Notebook on an antibody Fv against a NarL/FixJ response regulator

The target was a DNA-binding response regulator of the NarL/FixJ family from Methylobacterium brachiatum, possibly only one domain of it. The binder was an antibody Fv with a heavy and a light chain, each numbered sequentially from its first residue. No laboratory affinity measurement backs any binding label here; structures and outcomes alike were computed.

Target sequence: MMGPATTGVPNLTAVEVAVLRRAVGGLAEKEIATELGLCRQSVGRHLRRIRNKAGITTLQSRRPLVLLARRLGLEPT
Starting design: VH: QVQLQESGPELVKPGASVKISCKASGYTSPVYSISWVKQSNGKSLEWIGIITNDLGIANYNQKFKGKATLTVDQASSTAYMQLNSLTSEDSAVYYCVRSDTFLIHRAYWGQGTTLTVSS VL: DIVLTQSPSSIYASLGERVTLTCKASQDIDYLVNWFQQKPGKSPKTLIYRASTLMDGVPSRFSGGGSGQDYSLTISSLEFEDIGIYYCLQYSDLPLTFGGGTRLEIK

Here is the predicted structure of the unmutated complex.
């Protein structure tokens, strides 16, 4: 089941990029929330928006988010 | 190894402001967080706030809103904390605590900056 | 704010003894606890993160455990260099909060 697909690279906000970097880095939503000063629900909403923008339909795997971060050049070296 | 160097001890008068720096050297990640911690009487620890260099937006302990201002300079890998309207109750040792985002729990502490507010 | 209660407040132990420190949180913190040591006159040094994972370079005689609200730090065989104050820190919720510390001394 596919959500709206975008061709090419999704356009993420600065906060979405910050959330994505931390999620790919292995931080739990509570840890991301604490580091960025957001509530956990807000982190969850940002993750949902990232998935929607990227056409990612799986919710239980980080692999699609890791691949997205790689496409965007956001992974650490 | 990441090494954190804070600016040196400060002796200031009440009402003044001070800006404490925290500079990382050695290998550093391009994305990181800096927390600041106040230690009073050599034991009592309080978290002041946290800032991440990618967003540059600080989140403060309510107790320190209006007292502290946190900033980062990505080019020099240096974080700053400005303390305003100083009183003798602000006399303490202040630590910066740095974590790389992907290793957030692996926190490194600076050597501490002793601040003495004396009339 | 999450309150961390450390016990005991002081430990006097002999070299080679097994020492256990506890940190009790006022609510579930889901392993989001660090332990750090502050030796006399020195800055703090993180020993353990995420409740049980040792920082690089920390001797294996240190270990961490627990879950929920109840966490512990164990030193399997006390050494002279272990003298200092040990603190827990939770990062489950803002504001970040610290325990009151456990002072460890050699008899």
């Amino acid at each position: 089941m596919m959500g709206p697909a975008t061709t090419g690279v999704p356009n993420l906000t600065a906060v979405e990029v910050a959330v994505l970097r931390r999620a790919v880095g292995g931080l739990a939503e509570k840890e991301i929330a604490t580091e960025l000063g957001l509530c956990r629900q807000s982190v969850g909403r940002h993750l949902r928006r990232i998935r929607n923008k990227a056409g990612i339909t799986t919710l239980q795997s980080r692999r699609p988010l890791v691949l997205l971060a790689r496409r965007l050049g956001l992974e650490p070296t | 190894q990441v090494q954190l160097q804070e600016s040196g001890p400060e002796l200031v008068k009440p009402g003044a402001s001070v800006k404490i720096s925290c500079k990382a050297s050695g290998y550093t990640s391009p994305v990181y967080s800096i927390s600041w911690v106040k230690q009073s009487n050599g034991k009592s620890l309080e978290w002041i706030g946290i800032i991440t260099n990618d967003l540059g937006i600080a989140n403060y302990n309510q107790k320190f809103k209006g007292k502290a201002t946190l900033t980062v300079d990505q080019a020099s890998s240096t974080a700053y904390m400005q303390l305003n309207s100083l009183t003798s109750e602000d006399s303490a040792v202040y630590y910066c605590v740095r974590s790389d985002t992907f290793l957030i729990h692996r926190a490194y502490w600076g050597q501490g900056t002793t601040l003495t507010v004396s009339s | 704010d999450i309150v961390l209660t450390q016990s005991p407040s002081s430990i006097y132990a002999s070299l080679g003894e097994r020492v256990t420190l506890t940190c009790k949180a006022s609510q579930d913190i889901d392993y989001l606890v660090n332990w750090f040591q502050q030796k006399p006159g020195k800055s703090p040094k993180t020993l353990i993160y995420r409740a049980s994972t040792l920082m690089d370079g920390v001797p294996s005689r240190f270990s961490g455990g627990g879950s929920g609200q109840d966490y512990s730090l164990t030193i399997s065989s006390l050494e002279f260099e272990d003298i200092g104050i040990y603190y827990c820190l939770q990062y489950s919720d803002l504001p970040l909060t610290f325990g009151g510390g456990t002072r460890l001394e050699i008899k």

In the starting model the heavy chain covered most of the site. V31 and F102 lay against the target's R21, S33 hydrogen-bonded to E35, D54 formed a salt bridge with R22, and L55 sat among A14, V15 and A18. H105 hydrogen-bonded to E31. On the light chain, L32 touched E31, R50 formed a salt bridge with E31 and a hydrogen bond to the backbone of G26, and Y91, S92 and L94 lined K30 and T34. The site was thus a mix of small apolar patches and charged side chains. This design was the first baseline, and each mutant was compared with the baseline of its moment.

The first mutant carried heavy V31I/H105G. V31, in CDR-H1, rested against R21 of the target; H105, in CDR-H3, hydrogen-bonded to E31. The likely effect of the pair was that predicted binding got weaker, so the baseline stayed. The model gave no trustworthy placement for either new residue. Glycine has no side chain to replace the histidine's hydrogen bond, which may have contributed.

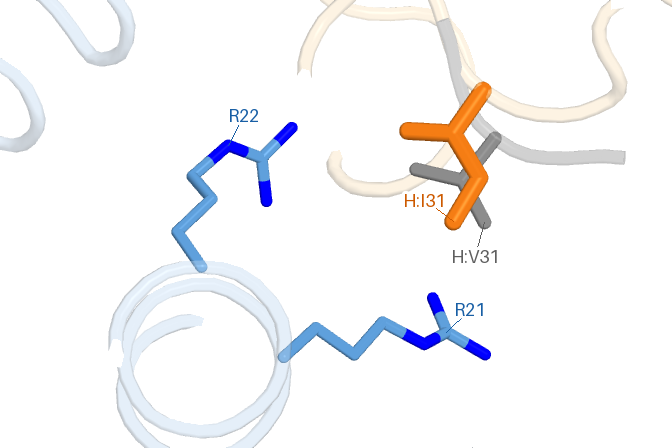
Heavy V31I near target R21 and R22, with the old side chain in gray, the new one in orange and target residues in blue. Throughout, dashed lines are the polar contacts of just the one model drawn; only those that persist from model to model count as bonds in the text.

Next came heavy S33T/S99R. S33 in CDR-H1 touched and hydrogen-bonded to E35; S99 in CDR-H3 had no steady contact. Introducing both substitutions increased the computed affinity for the target, and this mutant became the baseline. T33 kept its contact with E35 but not the hydrogen bond. R99 reached L27 and formed a salt bridge with E35, though it also sat near the like-charged R22. The new pairing of opposite charges probably helped, but the two substitutions were not separated.

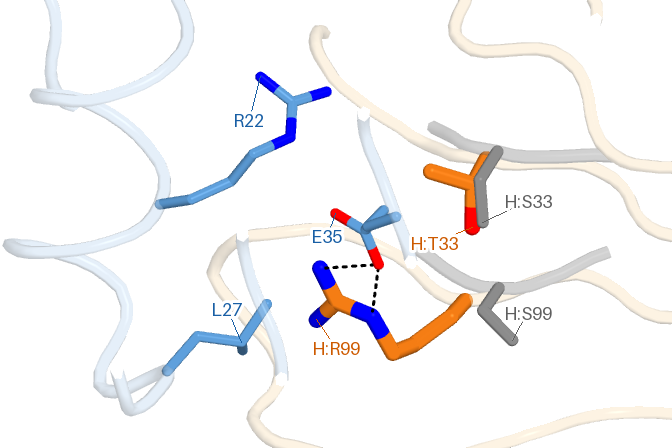
Heavy S33T and S99R beside target R22, L27 and E35.

Heavy T52N/H105L followed. T52 in CDR-H2 only grazed R22, E35 and L36, while H105 held its hydrogen bond to E31. Computationally, this mutant bound unfavorably compared with the baseline, which was kept. N52 hydrogen-bonded to the backbone of E35, and heavy T101 gained a hydrogen bond to E35, but L105 made only slight contact with E31 and E35. The salt bridge from heavy D54 to R21 was lost, as was the contact of I50 with E35. These mixed changes do not clearly explain the result.

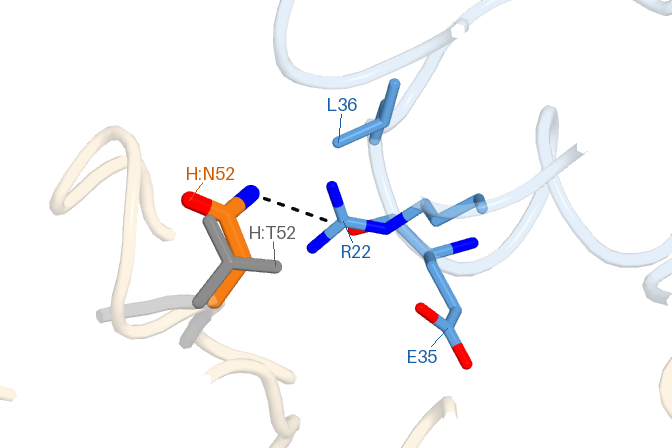
Heavy T52N near target R22, E35 and L36.

The next mutant was heavy V31L/T101V/H105L. V31 touched R21, T101 in CDR-H3 touched R22, and H105 hydrogen-bonded to E31. The complex was likely tighter than the baseline's, by prediction, and the mutant was carried forward. L31 covered R21 and R22, V101 met R22 and L27, and L105 now lay against L27, E31 and E35. T33 regained its hydrogen bond to E35, although D54 again lost its salt bridge with R21. Greater apolar coverage is a plausible reason. H105L had also been in the preceding mutant, so its effect seemed to depend on its companions.

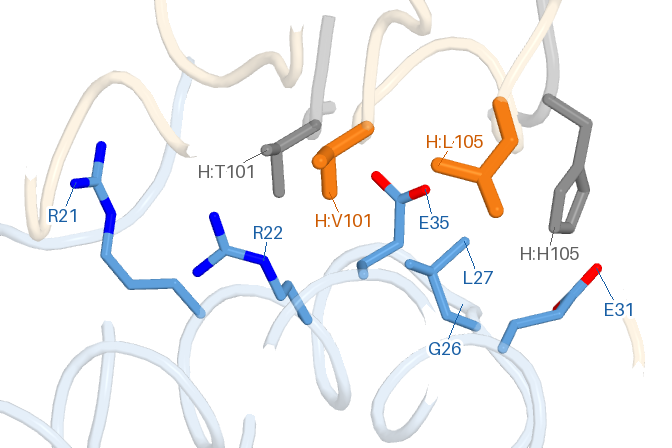
Heavy T101V and H105L near target R21, R22, G26, L27, E31 and E35.

Heavy L55I/R99T/L105R was then combined with light D93Q. L55 in CDR-H2 nestled against A14 and A18, R99 now only brushed E35, L105 covered L27, E31 and E35, and light D93 in CDR-L3 grazed T34. Binding-wise, this mutant was predicted to be severely impaired, and the baseline stood. I55 kept only marginal contact, T99 and R105 had none that was steady, and Q93 still grazed T34. T33 also lost its hydrogen bond to E35. Losing the apolar contacts of L105 may have been costly.

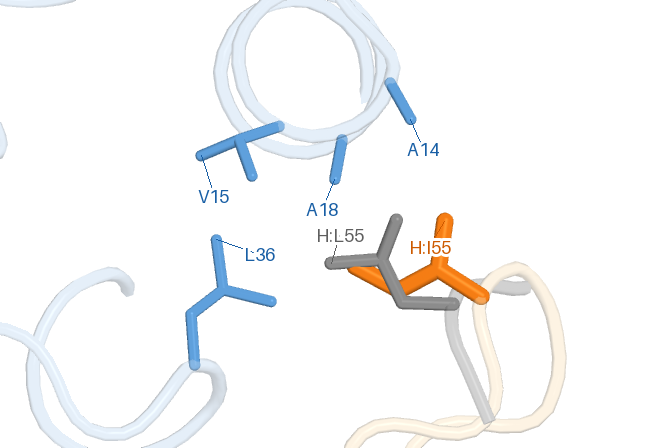
Heavy L55I near target A14, V15, A18 and L36.

Heavy T33Y/L105K came next. T33 touched and hydrogen-bonded to E35; L105 covered L27, E31 and E35. Effect on affinity: strongly detrimental, by prediction, and the baseline was unchanged. Neither new side chain could be placed with confidence. Tyrosine is much larger than threonine and may have fitted poorly beside E35.

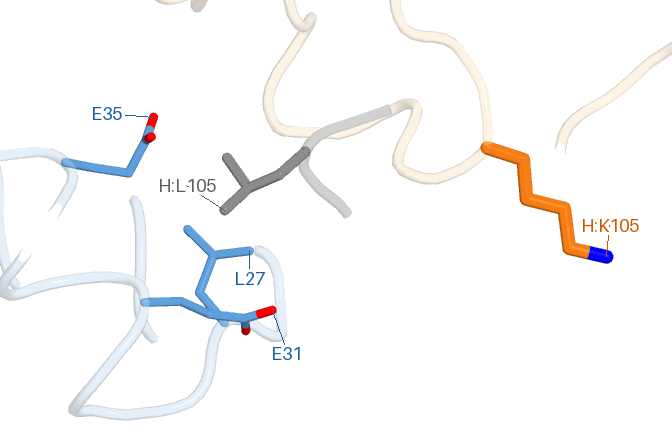
Heavy L105K, laid onto the earlier design's pose, near target L27, E31 and E35.

Heavy T33H was paired with light D93W. T33 had the same two contacts with E35, and D93 grazed T34. The likely effect was much weaker predicted binding, and the mutant was set aside. Again the model settled on no reliable pose. Both new side chains are bulkier than the old ones, which may have strained the fit.

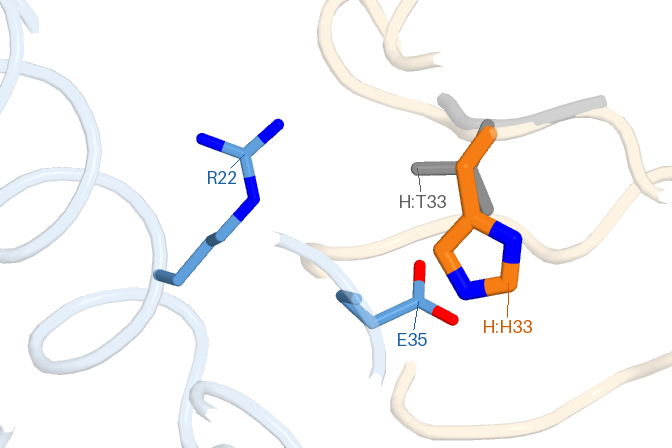
Heavy T33H, laid onto the earlier design's pose, near target R22 and E35.

Heavy V101W was then joined to light D30Y/Y91H/D93E. V101 touched R22 and L27; light D30 in CDR-L1 grazed K30; Y91 in CDR-L3 touched E31 and hydrogen-bonded to T34 through its backbone; D93 grazed T34. Introducing these substitutions greatly decreased the computed affinity, so the baseline stayed. W101 kept R22 but lost L27. Y30 gained contact with K30, H91 kept both of Y91's contacts, and E93 changed little. Heavy R99 regained its salt bridge with E35, yet L105 lost E35. The bulk of tryptophan may have disturbed its neighbors.

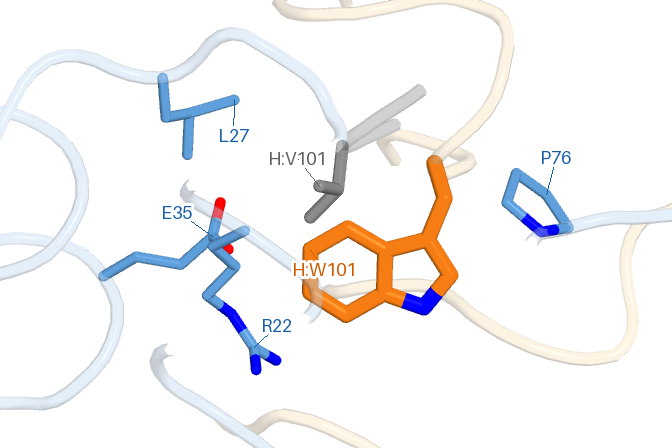
Heavy V101W near target R22, L27, E35 and P76.

Heavy R99P/F102V was combined with light Y91I. R99 barely reached E35, F102 in CDR-H3 lay against G25 and P76, and Y91 touched E31 and hydrogen-bonded to T34 through its backbone. Computationally, this mutant bound far less favorably than the baseline, which was retained. No new contact could be read with confidence. Proline's rigidity might have disturbed the loop, but nothing isolated its effect.

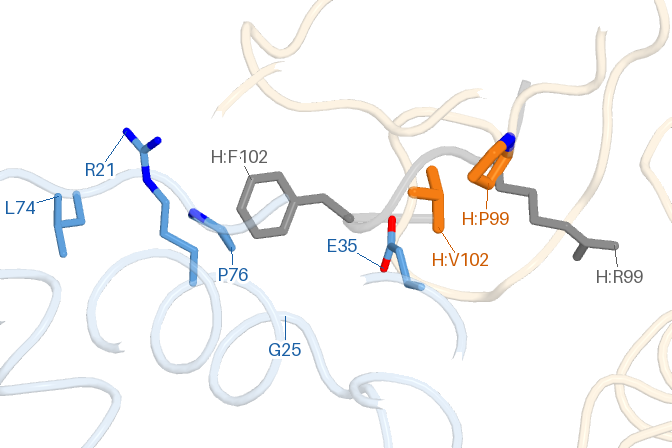
Heavy F102V and R99P near target R21, G25, E35, L74 and P76.

Then came heavy V101Q/I104S/L105K with light S92V. V101 touched R22 and L27, I104 touched G26, L105 covered L27, E31 and E35, and light S92 hydrogen-bonded to K30. The complex was likely much looser than the baseline's, by prediction, and was not carried forward. The new contacts remained unresolved. Three apolar heavy-chain residues had become polar or charged, which probably weakened the apolar packing.

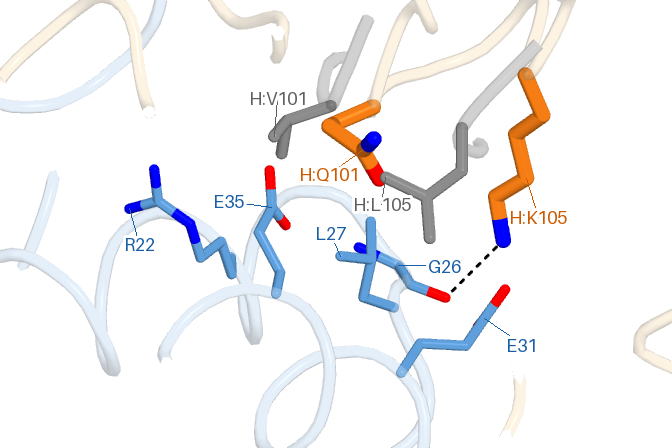
Heavy V101Q and L105K near target R22, G26, L27, E31 and E35.

Heavy T52Y/F102V was tried with light L32E/R50H. T52 grazed R22, E35 and L36; F102 lay against G25 and P76. Light L32 in CDR-L1 touched K30 and E31, while R50 in CDR-L2 formed a salt bridge with E31 and a hydrogen bond to the backbone of G26. Binding-wise, the mutant was predicted to be badly impaired, and the baseline held. Its pose was unreliable. L32E would bring a negative charge toward the negative E31, a likely source of repulsion.

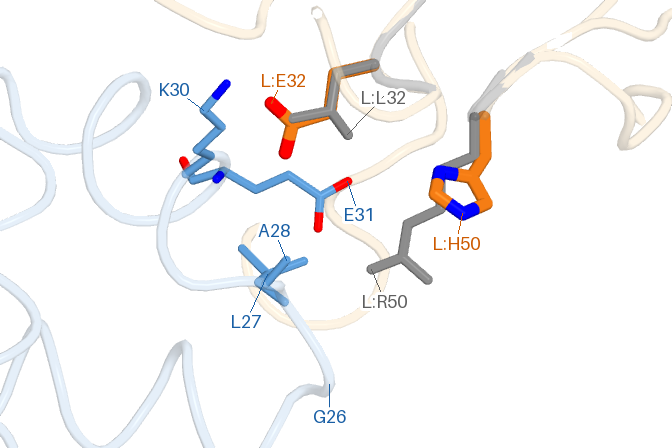
Light L32E and R50H, laid onto the earlier design's pose, near target G26, L27, A28, K30 and E31.

The next mutant was light D28H/Y91G/S92I. D28 in CDR-L1 grazed K30, Y91 touched E31 and hydrogen-bonded to T34 through its backbone, and S92 hydrogen-bonded to K30. Effect on affinity: strongly detrimental, by prediction, with no change of baseline. H28 had no steady contact and G91 merely grazed T34. I92 touched K30 and made a backbone hydrogen bond to T34. On the heavy chain, T33 lost its hydrogen bond to E35. Removing the tyrosine side chain probably cost contact with E31.

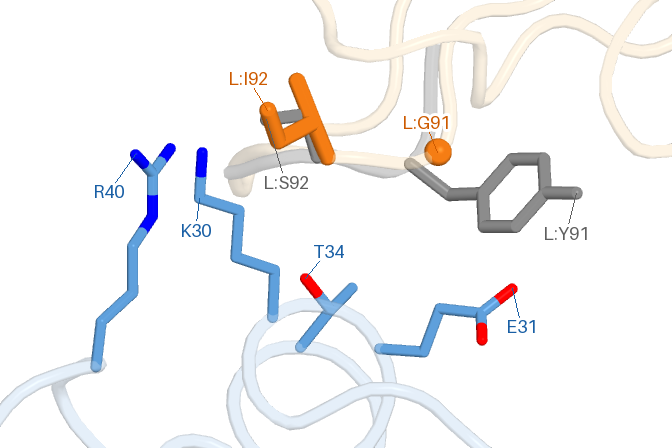
Light S92I and Y91G near target K30, E31, T34 and R40.

Heavy P30T/T52N/F102I was joined to light T53K. P30 in CDR-H1 grazed R21, T52 grazed R22, E35 and L36, and F102 lay against G25 and P76; light T53 in CDR-L2 had no steady contact. The likely effect was stronger predicted binding, and this mutant became the baseline. N52 hydrogen-bonded to the backbone of E35, and I102 moved to T77. T30 and K53 had no steady contact. The asparagine's polar contact may have helped, but T52N had also appeared in a weaker-ranked mutant, so no single substitution earns the credit.

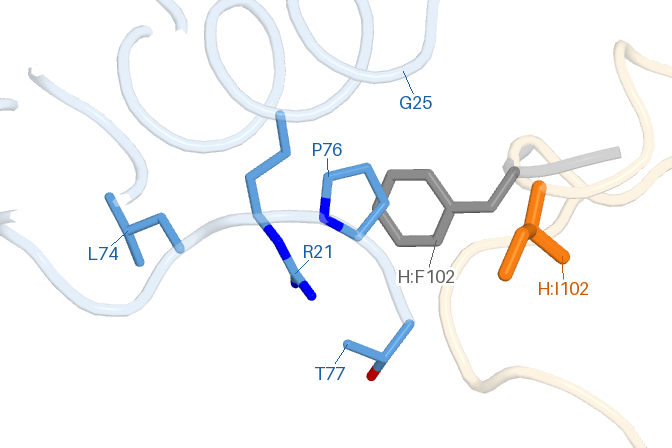
Heavy F102I near target R21, G25, L74, P76 and T77.

Heavy L31T/T33S/V101F was tried with light D30N. L31 covered R21, R22 and P76, T33 touched and hydrogen-bonded to E35, V101 met R22 and L27, and D30 grazed K30. Introducing these substitutions greatly decreased the computed affinity, and the baseline remained. The new side chains had no dependable placement. Threonine is smaller and more polar than leucine, so apolar cover at position 31 was probably lost.

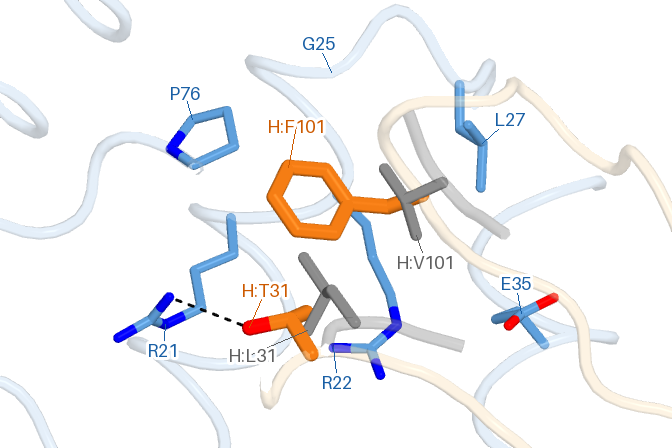
Heavy V101F and L31T near target R21, R22, G25, L27, E35 and P76.

Heavy T33S/N59H/L105K was combined with light R50V. T33 touched and hydrogen-bonded to E35, N59 in CDR-H2 grazed L36 and G37, and L105 covered L27, E31 and E35. R50 held its salt bridge with E31 and its hydrogen bond to the G26 backbone. Computationally, this mutant bound far less favorably than the baseline, which was kept. K105 gained a salt bridge with E31 and a hydrogen bond to the G26 backbone, and H59 gained contacts with L36 and G37. However, S33 only grazed E35, and V50 had no steady contact. Valine cannot replace arginine's charge, a likely part of the loss.

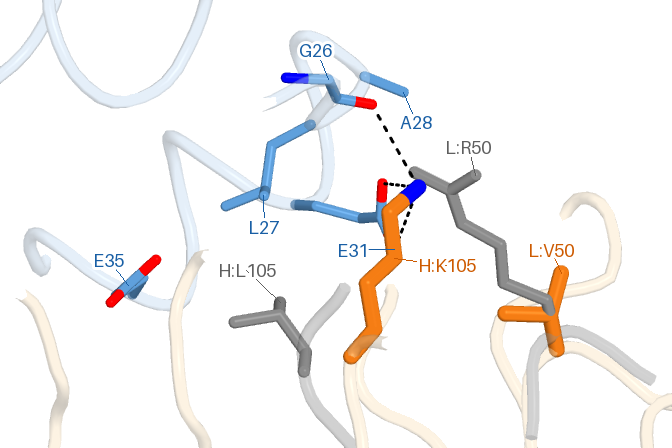
Heavy L105K and light R50V near target G26, L27, A28, E31 and E35.

Heavy V101L was paired with light Y91R/S92Q. V101 touched R22 and L27, Y91 touched E31, and S92 grazed K30 and T34. The complex was likely much looser than the baseline's, by prediction, and was dropped. L101 met R22 and P76 instead of L27, R91 formed a salt bridge with E35, and Q92 touched K30. Heavy N52 lost its hydrogen bond to the E35 backbone. The new charge pairing evidently did not make up for the other changes, though the contacts do not show which mattered most.

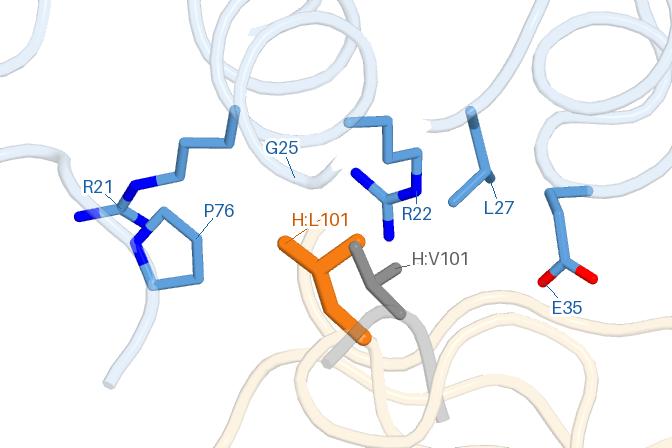
Heavy V101L near target R21, R22, G25, L27, E35 and P76.

The last mutant was heavy I50Y/V101Y. I50 in CDR-H2 grazed T34 and E35, while V101 touched R22 and L27. Binding-wise, it was predicted to be severely impaired, and the baseline stood. Y50 gained hydrogen bonds to the backbone of T34, E35 and G37, and Y101 gained one to E35. Yet heavy T33 lost its contact with E35, I102 lost T77 and light Y91 lost E31. The added bulk may have displaced these neighbors.

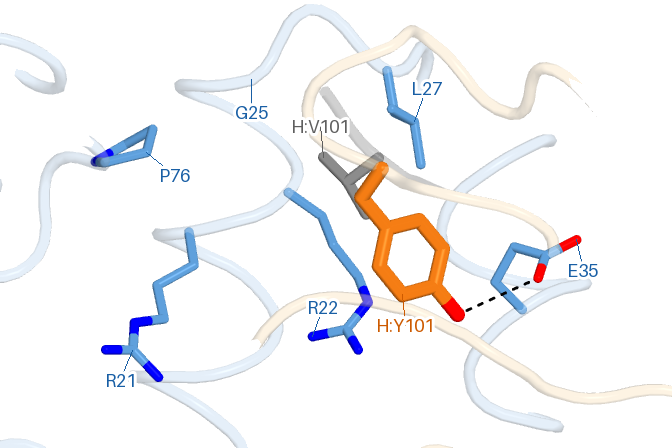
Heavy V101Y near target R21, R22, G25, L27, E35 and P76.

The overall best was therefore the mutant that introduced heavy P30T/T52N/F102I and light T53K, on top of the earlier heavy V31L, S33T, S99R, T101V and H105L. It was predicted to bind far more strongly than the starting design.

Final design: VH: QVQLQESGPELVKPGASVKISCKASGYTSTLYTISWVKQSNGKSLEWIGIINNDLGIANYNQKFKGKATLTVDQASSTAYMQLNSLTSEDSAVYYCVRRDVILILRAYWGQGTTLTVSS VL: DIVLTQSPSSIYASLGERVTLTCKASQDIDYLVNWFQQKPGKSPKTLIYRASKLMDGVPSRFSGGGSGQDYSLTISSLEFEDIGIYYCLQYSDLPLTFGGGTRLEIK

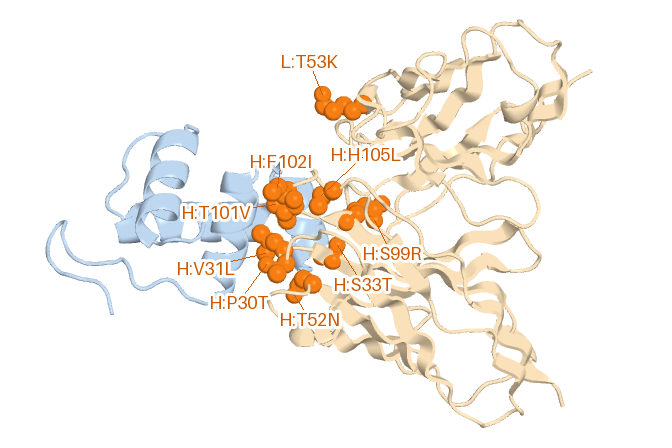
The whole final complex, target in pale blue and binder in pale orange, with side chains that differ from the start shown as orange spheres.

The predictions favor a binder with compact apolar side chains on the heavy chain: leucine at 31 over R21, R22 and P76, leucine at 55 against A14 and A18, valine at 101 over R22 and L27, and leucine at 105 near L27, E31 and E35. Larger or polar replacements at 101 never ranked well, nor did lysine or arginine at 105, even where lysine paired with E31. Threonine at heavy 33 suits E35; serine, histidine and tyrosine fared poorly in its place. Heavy D54 offers a negative partner for R22, and N52 a polar side chain for the E35 backbone. At heavy 102, isoleucine was carried forward, while valine appeared only in weaker-ranked mutants. On the light chain, the predictions favor keeping R50 for E31 and G26, apolar L32 beside E31, Y91 against E31, and L94 against T34. Best avoided are a negative charge at light 32, loss of the positive charge at light 50, and extra bulk at heavy 33 or 101. Most of these substitutions were tested in company, so each lesson describes a tendency, not a proven single effect.